The target is the energy transducer TonB from a Deltaproteobacteria bacterium.

Target sequence: MARKLGLEGKVVVSFLLTKQGEVKEIRIEESSSHKLLDENAVDTIKKCSSLFPVPPTDVKVRLPISYRLERAFKE

Starting antibody Fv, numbered sequentially along each chain: VH: EVQLQESGAELMKPGASVKISCKATGYNVVEYPMEWIKQRPGHSLEWIGEIDQLVGREYYNEKVKGKVTFTADASSNTAYMQLSSLTSEDSAVYYCARSQFNDSYWGQGTTLTVSS VL: DIELTQSPATLSVTPGDSVSLSCRASQSILSLLHWYQQKSHESPRLLIKYASILESGIPSRFSGSGSGTDFTLSINSVETEDFGVYFCQQVYNYPLTFGGGTKLDIK

This is the structural model for those sequences.
């Protein structure tokens, strides 16, 4: 399934991943300069929080997220 | 039901500072970005910036850097914009707004008049 | 900063006319453009989001089109309540700039 994002960029987020598997203290460390991408990045982290591996101790995670155009439908 | 209520009109002297409030109801103000927009009489809308307290980000239009400071207070559910070193060019209506993805909510506007 | 140029600055029409308002961006903003209406002494009201999506509660006589740099707001059969100023805003890149506005006046 192709995802139609008309927007490309990079967002760097950080968060605290606790030994209970919780995501806390989400921050944007580097903005993509695109409001929609920055908001998408934060929303994705919140929605995917239960899918992160649970660490043995609380850790700070720094996560670069790259957004790219998916499949152009040009001829 | 989301509503944004701004503080009342302000009459200020040049050189003073003012703090405009935007009280949110129907959601937690610190969980969504709050934008601020300026409109001088006879001029278009000017985006001032936004505060996103959830992720610790504040964006200021470069044209207002050093003049404007955003804050938000979770306990009163109120966002604030402070303007310093007021001049007549700061006379305008100021709106707070929440615009994220598919939503758009605007305050009623706060008229600031700066006169000597 | 991305500049948005709206034209015409003023458009005088009679109720029942159909009109088109232009917004041109200084660079491609994809489809990341919103349209607002502002009546006298009121806050702006969102009409169209992302160039073509009609906001809930907005009459279907309003429509938006365009992508890249050229965008159009169309009003089919203008009603007396439609008179006011129309602004475009790009939501592509910070700062999220507005156009200069088009005033829709009664002829």
């Amino acid at each position: 399934m192709a995802r139609k994002l008309g927007l490309e960029g990079k967002v760097v987020v950080s968060f605290l991943l606790t030994k209970q598997g919780e995501v806390k203290e989400i921050r944007i460390e580097e903005s993509s300069s695109h409001k929609l991408l920055d908001e998408n990045a934060v929303d994705t982290i919140k929605k995917c929080s239960s899918l992160f591996p649970v660490p043995p101790t609380d850790v700070k995670v720094r996560l670069p997220i790259s957004y790219r155009l998916e499949r152009a439908f040009k001829e | 039901e989301v509503q944004l209520q701004e503080s009342g009109a302000e009459l200020m002297k040049p050189g003073a500072s003012v703090k405009i409030s935007c009280k949110a109801t129907g959601y937690n103000v610190v969980e969504y970005p709050m934008e601020w927009i300026k409109q001088r009489p006879g001029h278009s809308l000017e985006w001032i910036g936004e505060i996103d307290q959830l992720v610790g980000r504040e964006y200021y239009n470069e044209k207002v850097k050093g003049k404007v400071t955003f804050t938000a207070d979770a306990s009163s559910n109120t966002a604030y914009m402070q303007l310093s070193s007021l001049t007549s060019e700061d006379s305008a209506v100021y709106y707070c707004a929440r615009s994220q993805f598919n939503d758009s909510y605007w305050g009623q506007g706060t008229t600031l008049t700066v006169s000597s | 900063d991305i500049e948005l140029t709206q034209s015409p600055a003023t458009l005088s029409v009679t109720p029942g006319d159909s009109v088109s308002l232009s917004c041109r961006a200084s660079q491609s903003i994809l489809s990341l453009l919103h349209w607002y209406q502002q009546k006298s002494h009121e806050s702006p009201r969102l009409l169209i989001k992302y160039a073509s999506i009609l906001e809930s509660g907005i009459p279907s006589r309003f429509s938006g089109s365009g992508s890249g740099t050229d965008f159009t707001l169309s009003i089919n059969s203008v009603e007396t309540e439609d008179f006011g100023v129309y602004f475009c805003q790009q939501v592509y890149n910070y700062p999220l700039t507005f156009g200069g506005g088009t005033k829709l006046d009664i002829k």

All structures and binding effects described here are computed predictions, not measurements.

## Variant 1: light-chain Y94Q

Light-chain Y94Q is a predicted loss for binding. In the starting design, this CDR-L3 tyrosine lies against target S33 and K35 and forms a backbone-to-backbone hydrogen bond with S33. With glutamine, the complex cannot be modelled reliably, suggesting that a flexible polar side chain is a poor substitute for the ring. The starting design remains the parent.

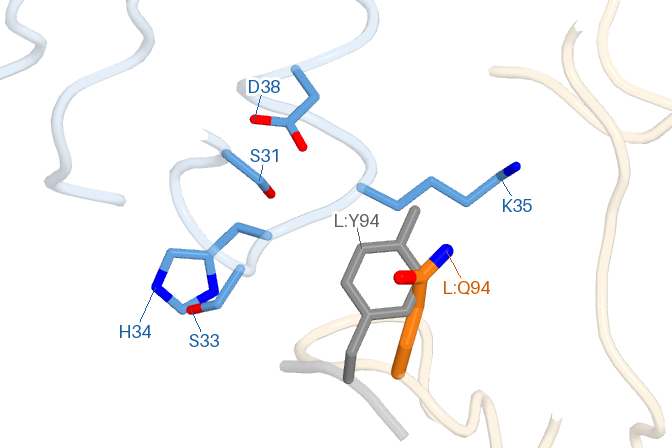
Light-chain Y94Q beside target S33, H34 and K35, with the old side chain gray, the new one orange and target residues blue. Only one of the repeated predictions is pictured each time, with dashes for its possible hydrogen bonds; the text goes by what most predictions agree on, which may be fewer bonds.

## Variant 2: heavy-chain P33N and R57I

In this binder, heavy-chain P33N and R57I together leave predicted binding about the same. Position 33 in CDR-H1 only grazes the target with either residue. In CDR-H2, isoleucine keeps the arginine's contact with target I28 and adds R27, but heavy-chain V55 loses its packing on target R27, I28 and V42. These changes may offset each other, and the parent is retained.

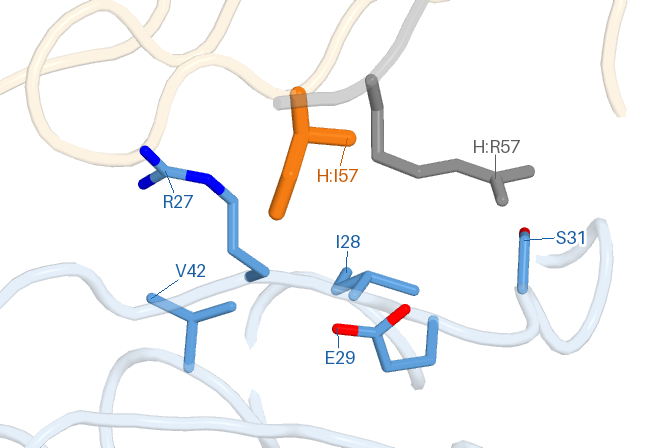
Heavy-chain R57I with target R27, I28 and S31.

## Variant 3: light-chain Y94G

The predicted outcome for light-chain Y94G, relative to the parent, is a large loss, and no dependable binding pose emerges. Glycine removes the ring that covers target S33 and K35. It could still hydrogen-bond through its backbone, but the missing surface and added flexibility probably make that arrangement harder to hold.

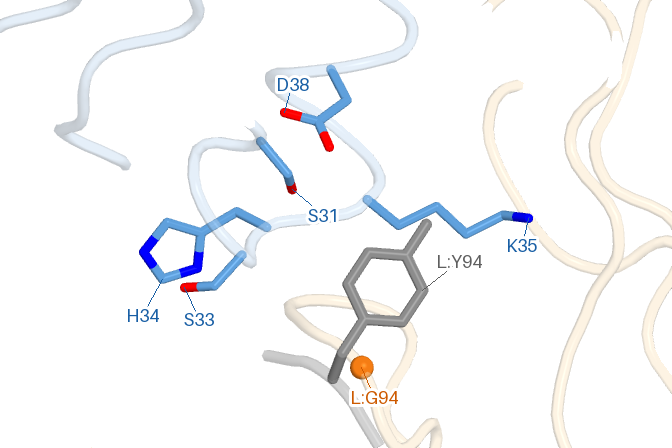
Light-chain Y94G, laid onto the parent's pose, with target S33, H34 and K35.

## Variant 4: heavy-chain G56A

The heavy-chain G56A variant is predicted to bind more strongly than the parent. The CDR-H2 glycine makes only marginal contact with R27, on a target strand, whereas alanine packs against it. The methyl group plausibly fills a small gap and may also steady the loop beside heavy-chain V55, which pairs with the backbone of target I28. This variant becomes the parent.

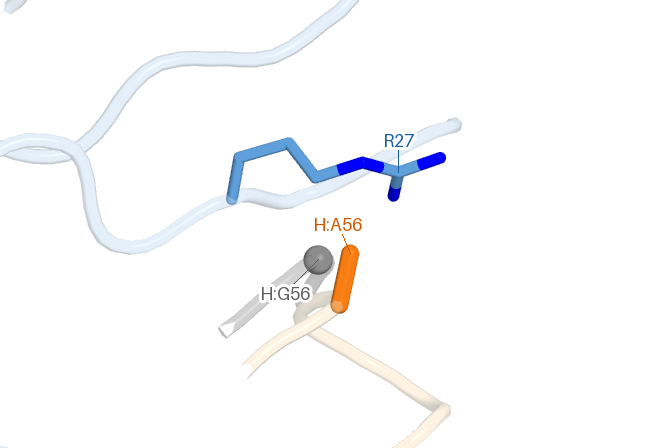
Heavy-chain G56A with target R27.

## Variant 5: light-chain S31I

The modelled complex bearing light-chain S31I is likely about as tight as the parent's. In CDR-L1, serine hydrogen-bonds to target R3, while isoleucine packs against target R3 and L5. Trading a polar bond for nonpolar contact appears to be an even exchange here, and the mutation is not kept.

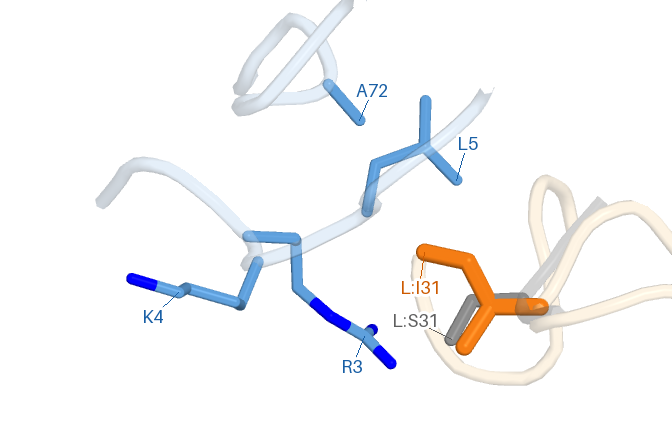
Light-chain S31I with target R3, K4 and L5.

## Variant 6: heavy-chain R57G and light-chain L96F

Heavy-chain R57G with light-chain L96F is a large predicted loss for binding, and the binder's placement becomes uncertain. Glycine removes an arginine that packs on target I28 and hydrogen-bonds to its backbone. Phenylalanine enlarges a CDR-L3 residue that only brushes target K35. Lost contact, crowding or both could be responsible.

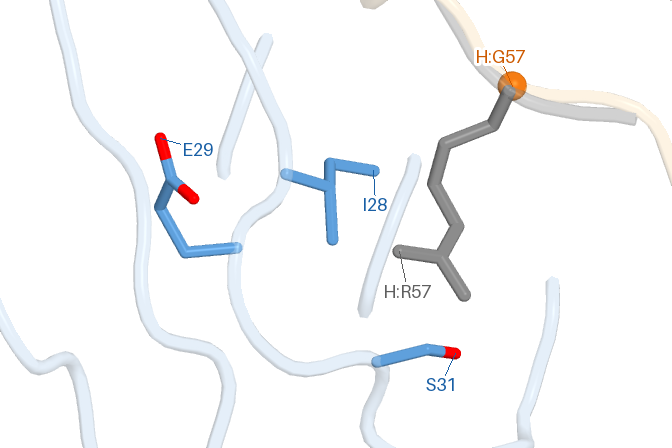
Heavy-chain R57G with target I28, E29 and S31.

## Variant 7: light-chain A51L

Light-chain A51L reduces predicted binding. Neither alanine nor leucine at this CDR-L2 position touches the target consistently, so the contacts do not explain the result. An indirect effect of the larger side chain on loop shape is possible.

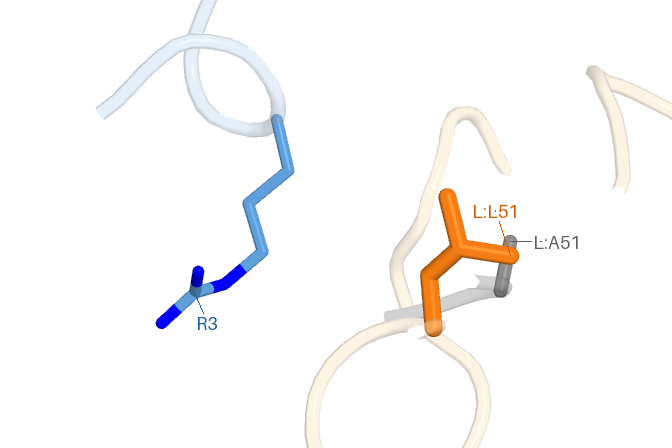
Light-chain A51L with target R3.

## Variant 8: light-chain Y92T

Compared with the parent, the computed outcome for light-chain Y92T is a loss. This CDR-L3 tyrosine packs against target L7 and H34 and makes a backbone hydrogen bond to H34. The threonine variant has no well-defined pose, perhaps because the short side chain cannot span the strand and loop that carry those residues.

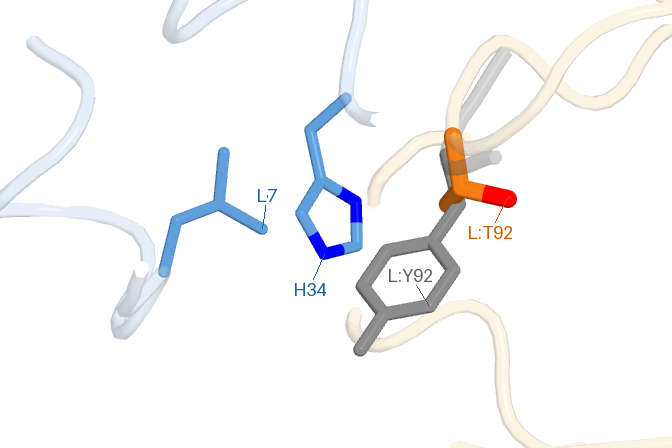
Light-chain Y92T with target L7 and H34.

## Variant 9: light-chain L32F and Y50S

The variant with light-chain L32F and Y50S is expected to bind less strongly than the parent. At position 32 in CDR-L1, phenylalanine keeps target L7 but exchanges F73 for L36. At position 50 in CDR-L2, serine gives up the tyrosine's packing on F73. Uncovering this aromatic target residue is a plausible cause, though the two mutations are not separated.

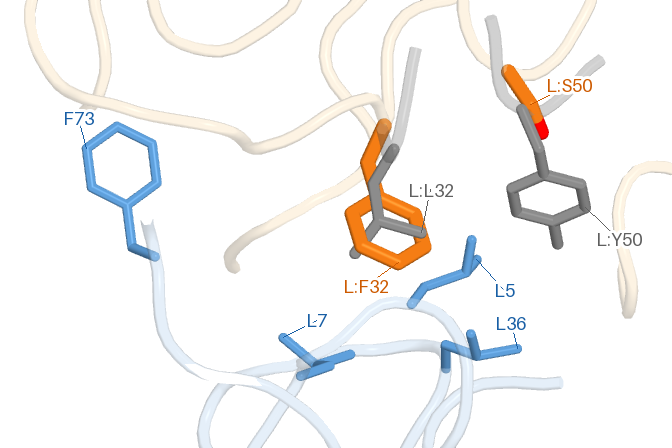
Light-chain L32F and Y50S with target L5, L7, L36 and F73.

## Variant 10: heavy-chain F101R

With heavy-chain F101R, the modelled complex is likely tighter than with the parent. The CDR-H3 phenylalanine rests against target E39 and D43, an acidic surface that offers little to a hydrophobic ring. Arginine forms a salt bridge with D43 and appears to be a better chemical match. The mutation is carried forward, joining heavy-chain G56A.

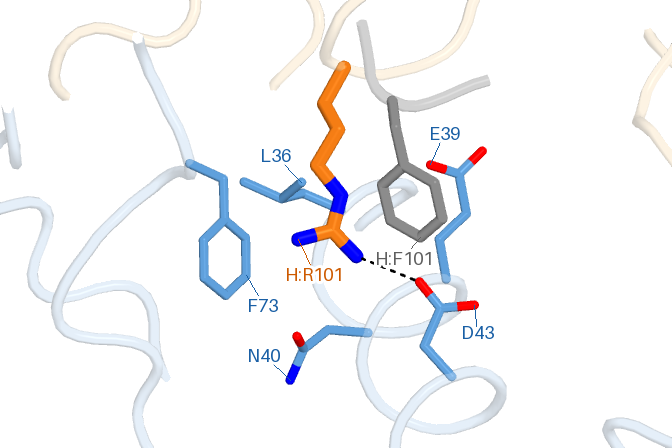
Heavy-chain F101R with target E39, N40 and D43.

## Variant 11: light-chain L96Y

Light-chain L96Y is a large loss for predicted binding and leaves the pose unresolved. The original leucine makes only slight contact with target K35, which forms a salt bridge with heavy-chain E50. Together with the variant containing L96F, this suggests that there is too little room here for an aromatic ring.

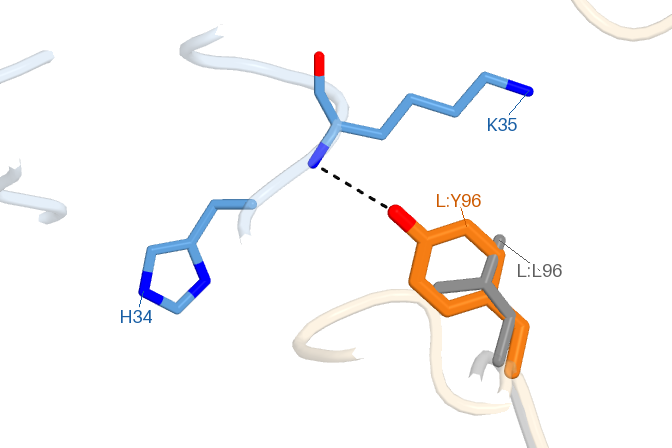
Light-chain L96Y with target H34 and K35.

## Variant 12: light-chain Y94N

In this binder, light-chain Y94N sharply reduces predicted binding. Asparagine loses the packing and backbone bond with target S33 and barely reaches K35, while light-chain N93 also loses its hydrogen bond to S33. Heavy-chain E50 comes close to the like-charged target E39. New contacts, from heavy-chain R101 to target N40 and light-chain Y50 to target L5, apparently do not compensate for the released S33 loop.

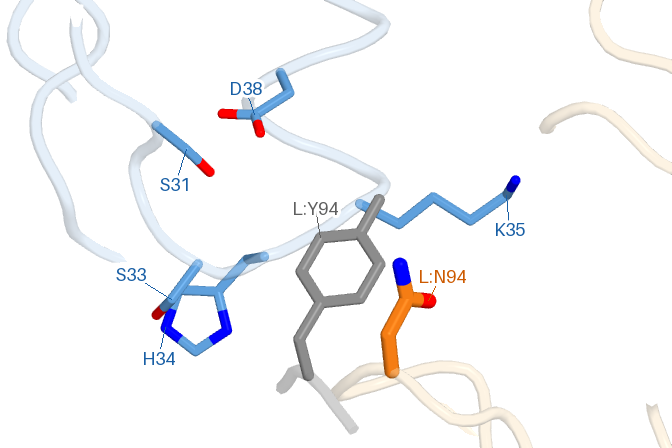
Light-chain Y94N with target S33, H34 and K35.

## Variant 13: heavy-chain R101E, light-chain L30V and Y92Q

The predicted outcome for heavy-chain R101E with light-chain L30V and Y92Q is a large loss, with no reliable model of the complex. Glutamate puts a negative charge where arginine pairs with target D43. Valine shortens a CDR-L1 side chain that covers target L5 and L7, and glutamine removes the ring against target L7 and H34. Any of these could contribute.

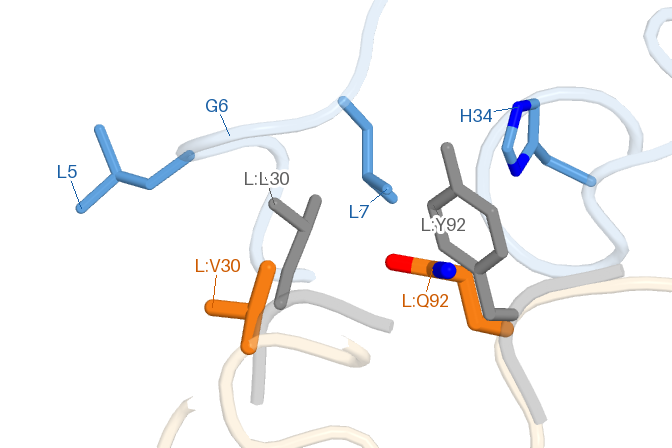
Light-chain Y92Q and L30V with target L5, L7 and H34.

## Variant 14: light-chain S31I and N93I

The light-chain S31I and N93I variant is predicted to bind more strongly than the parent. Both mutations exchange a hydrogen bond for wider packing: I31 lies against target R3, L5 and F73, and I93 in CDR-L3 against target S33 and H34. Heavy-chain R101 also gains a hydrogen bond to target N40. S31I alone was neutral in an earlier parent, so the benefit may come from N93I or from the combination. Both are carried forward.

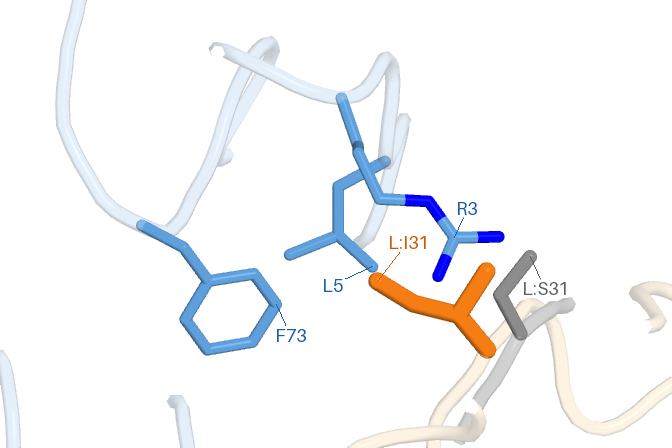
Light-chain S31I with target R3, L5 and F73.

## Variant 15: heavy-chain A56W and R57L, light-chain Y94W

The modelled complex bearing heavy-chain A56W and R57L and light-chain Y94W is likely looser than the parent's. Both tryptophans preserve the existing contacts, with target R27 and with target S33 and K35 respectively, but add no new partners. Leucine only skims target I28, and heavy-chain E50 approaches the negative charge of target E39. Weaker packing and repulsion may explain the loss, but no single mutation can be blamed.

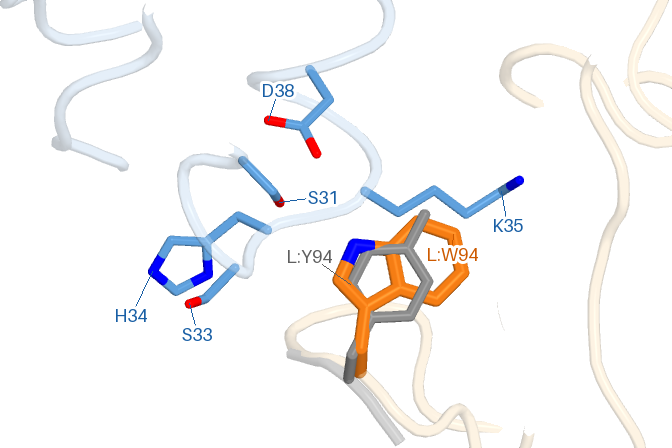
Light-chain Y94W with target S33, H34 and K35.

## Variant 16: heavy-chain R101S, light-chain I31N and I53S

Heavy-chain R101S with light-chain I31N and I53S is a large predicted loss for binding. None of the new residues holds a steady target contact. The arginine's bonds to target N40 and D43 disappear, as does the packing of I31 on target R3, L5 and F73 and of I53, in CDR-L2, on F73. Small polar residues probably suit this hydrophobic patch poorly, although the mutations are not tested individually.

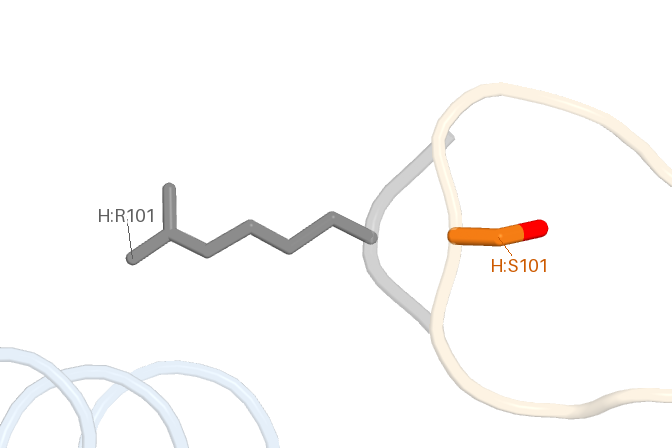
Heavy-chain R101S, with the parent laid onto the new pose and no target residue close enough to be drawn.

## Variant 17: heavy-chain R57F, Q100T and R101S

Together, heavy-chain R57F, Q100T and R101S boost predicted binding. Phenylalanine extends the packing at position 57 from target I28 to target S31, and light-chain L32 gains contact with target F73. In CDR-H3, threonine loses a marginal contact with target E39, and serine gives up the bonds to target N40 and D43.

The added packing may outweigh these losses, though no mutation is isolated. The salt bridge thus appears dispensable in this setting, which points to the light-chain mutations as the likelier problem in variant 16. This variant becomes the parent.

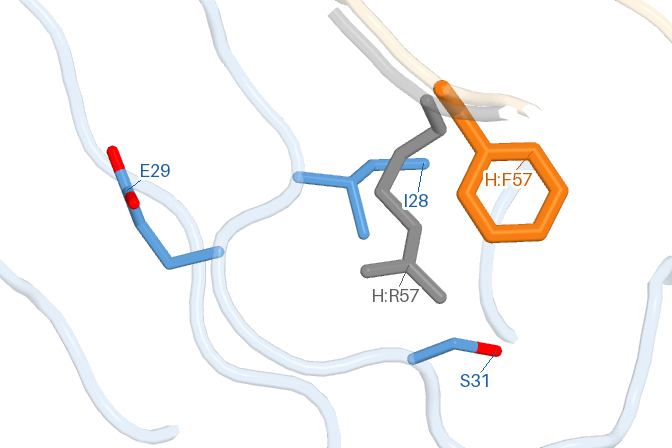
Heavy-chain R57F with target I28, E29 and S31.

## Variant 18: light-chain S52L, Y92T and Y94I

Against the parent, the computed outcome for light-chain S52L, Y92T and Y94I is a large loss, and the binder cannot be placed with confidence. Leucine cannot make the CDR-L2 serine's side-chain hydrogen bond to target R3. The other mutations remove the rings lying against target L7, H34, S33 and K35. The result agrees with earlier losses at both tyrosines and leaves the effect of S52L unresolved.

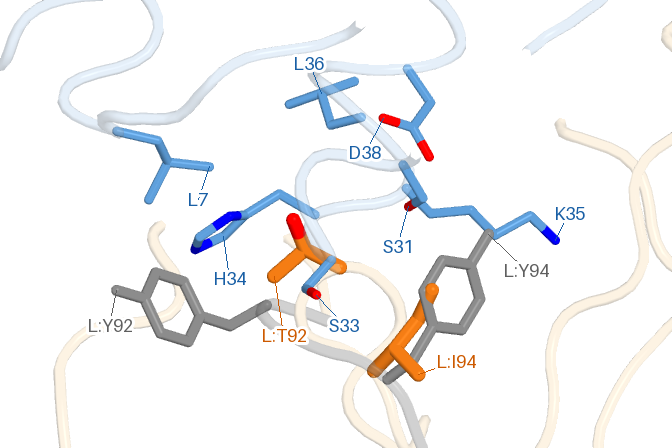
Light-chain Y92T and Y94I with target L7, S33, H34 and K35.

## The final design and the target's preferences

Variant 17 is the best design overall, with a confidently modelled interface and far stronger predicted binding than the start. It carries heavy-chain G56A, R57F, Q100T and F101S and light-chain S31I and N93I.

Final sequence: VH: EVQLQESGAELMKPGASVKISCKATGYNVVEYPMEWIKQRPGHSLEWIGEIDQLVAFEYYNEKVKGKVTFTADASSNTAYMQLSSLTSEDSAVYYCARSTSNDSYWGQGTTLTVSS VL: DIELTQSPATLSVTPGDSVSLSCRASQSILILLHWYQQKSHESPRLLIKYASILESGIPSRFSGSGSGTDFTLSINSVETEDFGVYFCQQVYIYPLTFGGGTKLDIK

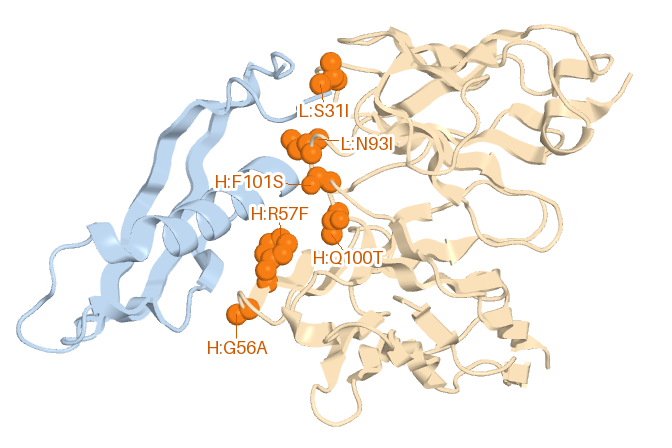
The whole final complex, with the target pale blue, the binder pale orange and side chains that differ from the start as orange spheres.

The predictions favor keeping light-chain Y92 and Y94, whose rings and backbone hydrogen bonds hold the target around S33, H34 and K35. Isoleucine fits between them at position 93, and heavy-chain E50 supplies the counter-charge for target K35.

Around target L5, L7 and F73, they favor nonpolar and aromatic side chains: light-chain L30, I31, L32, Y50 and I53, with light-chain S52 hydrogen-bonding to target R3. Along target I26 to I28, the preferred heavy-chain arrangement is V55 with its backbone pairing, a small alanine at 56 and phenylalanine at 57, the last supported only in combination. Arginine at heavy-chain 101 suits acidic target D43, but the best design does without steady contacts from heavy-chain 100 or 101.

The predictions argue against replacing either CDR-L3 tyrosine with smaller residues, adding bulk at light-chain 51 or 96, and placing small polar residues against target F73. Changes that bring acidic side chains near target E39 or D43 also accompany predicted losses and are best avoided.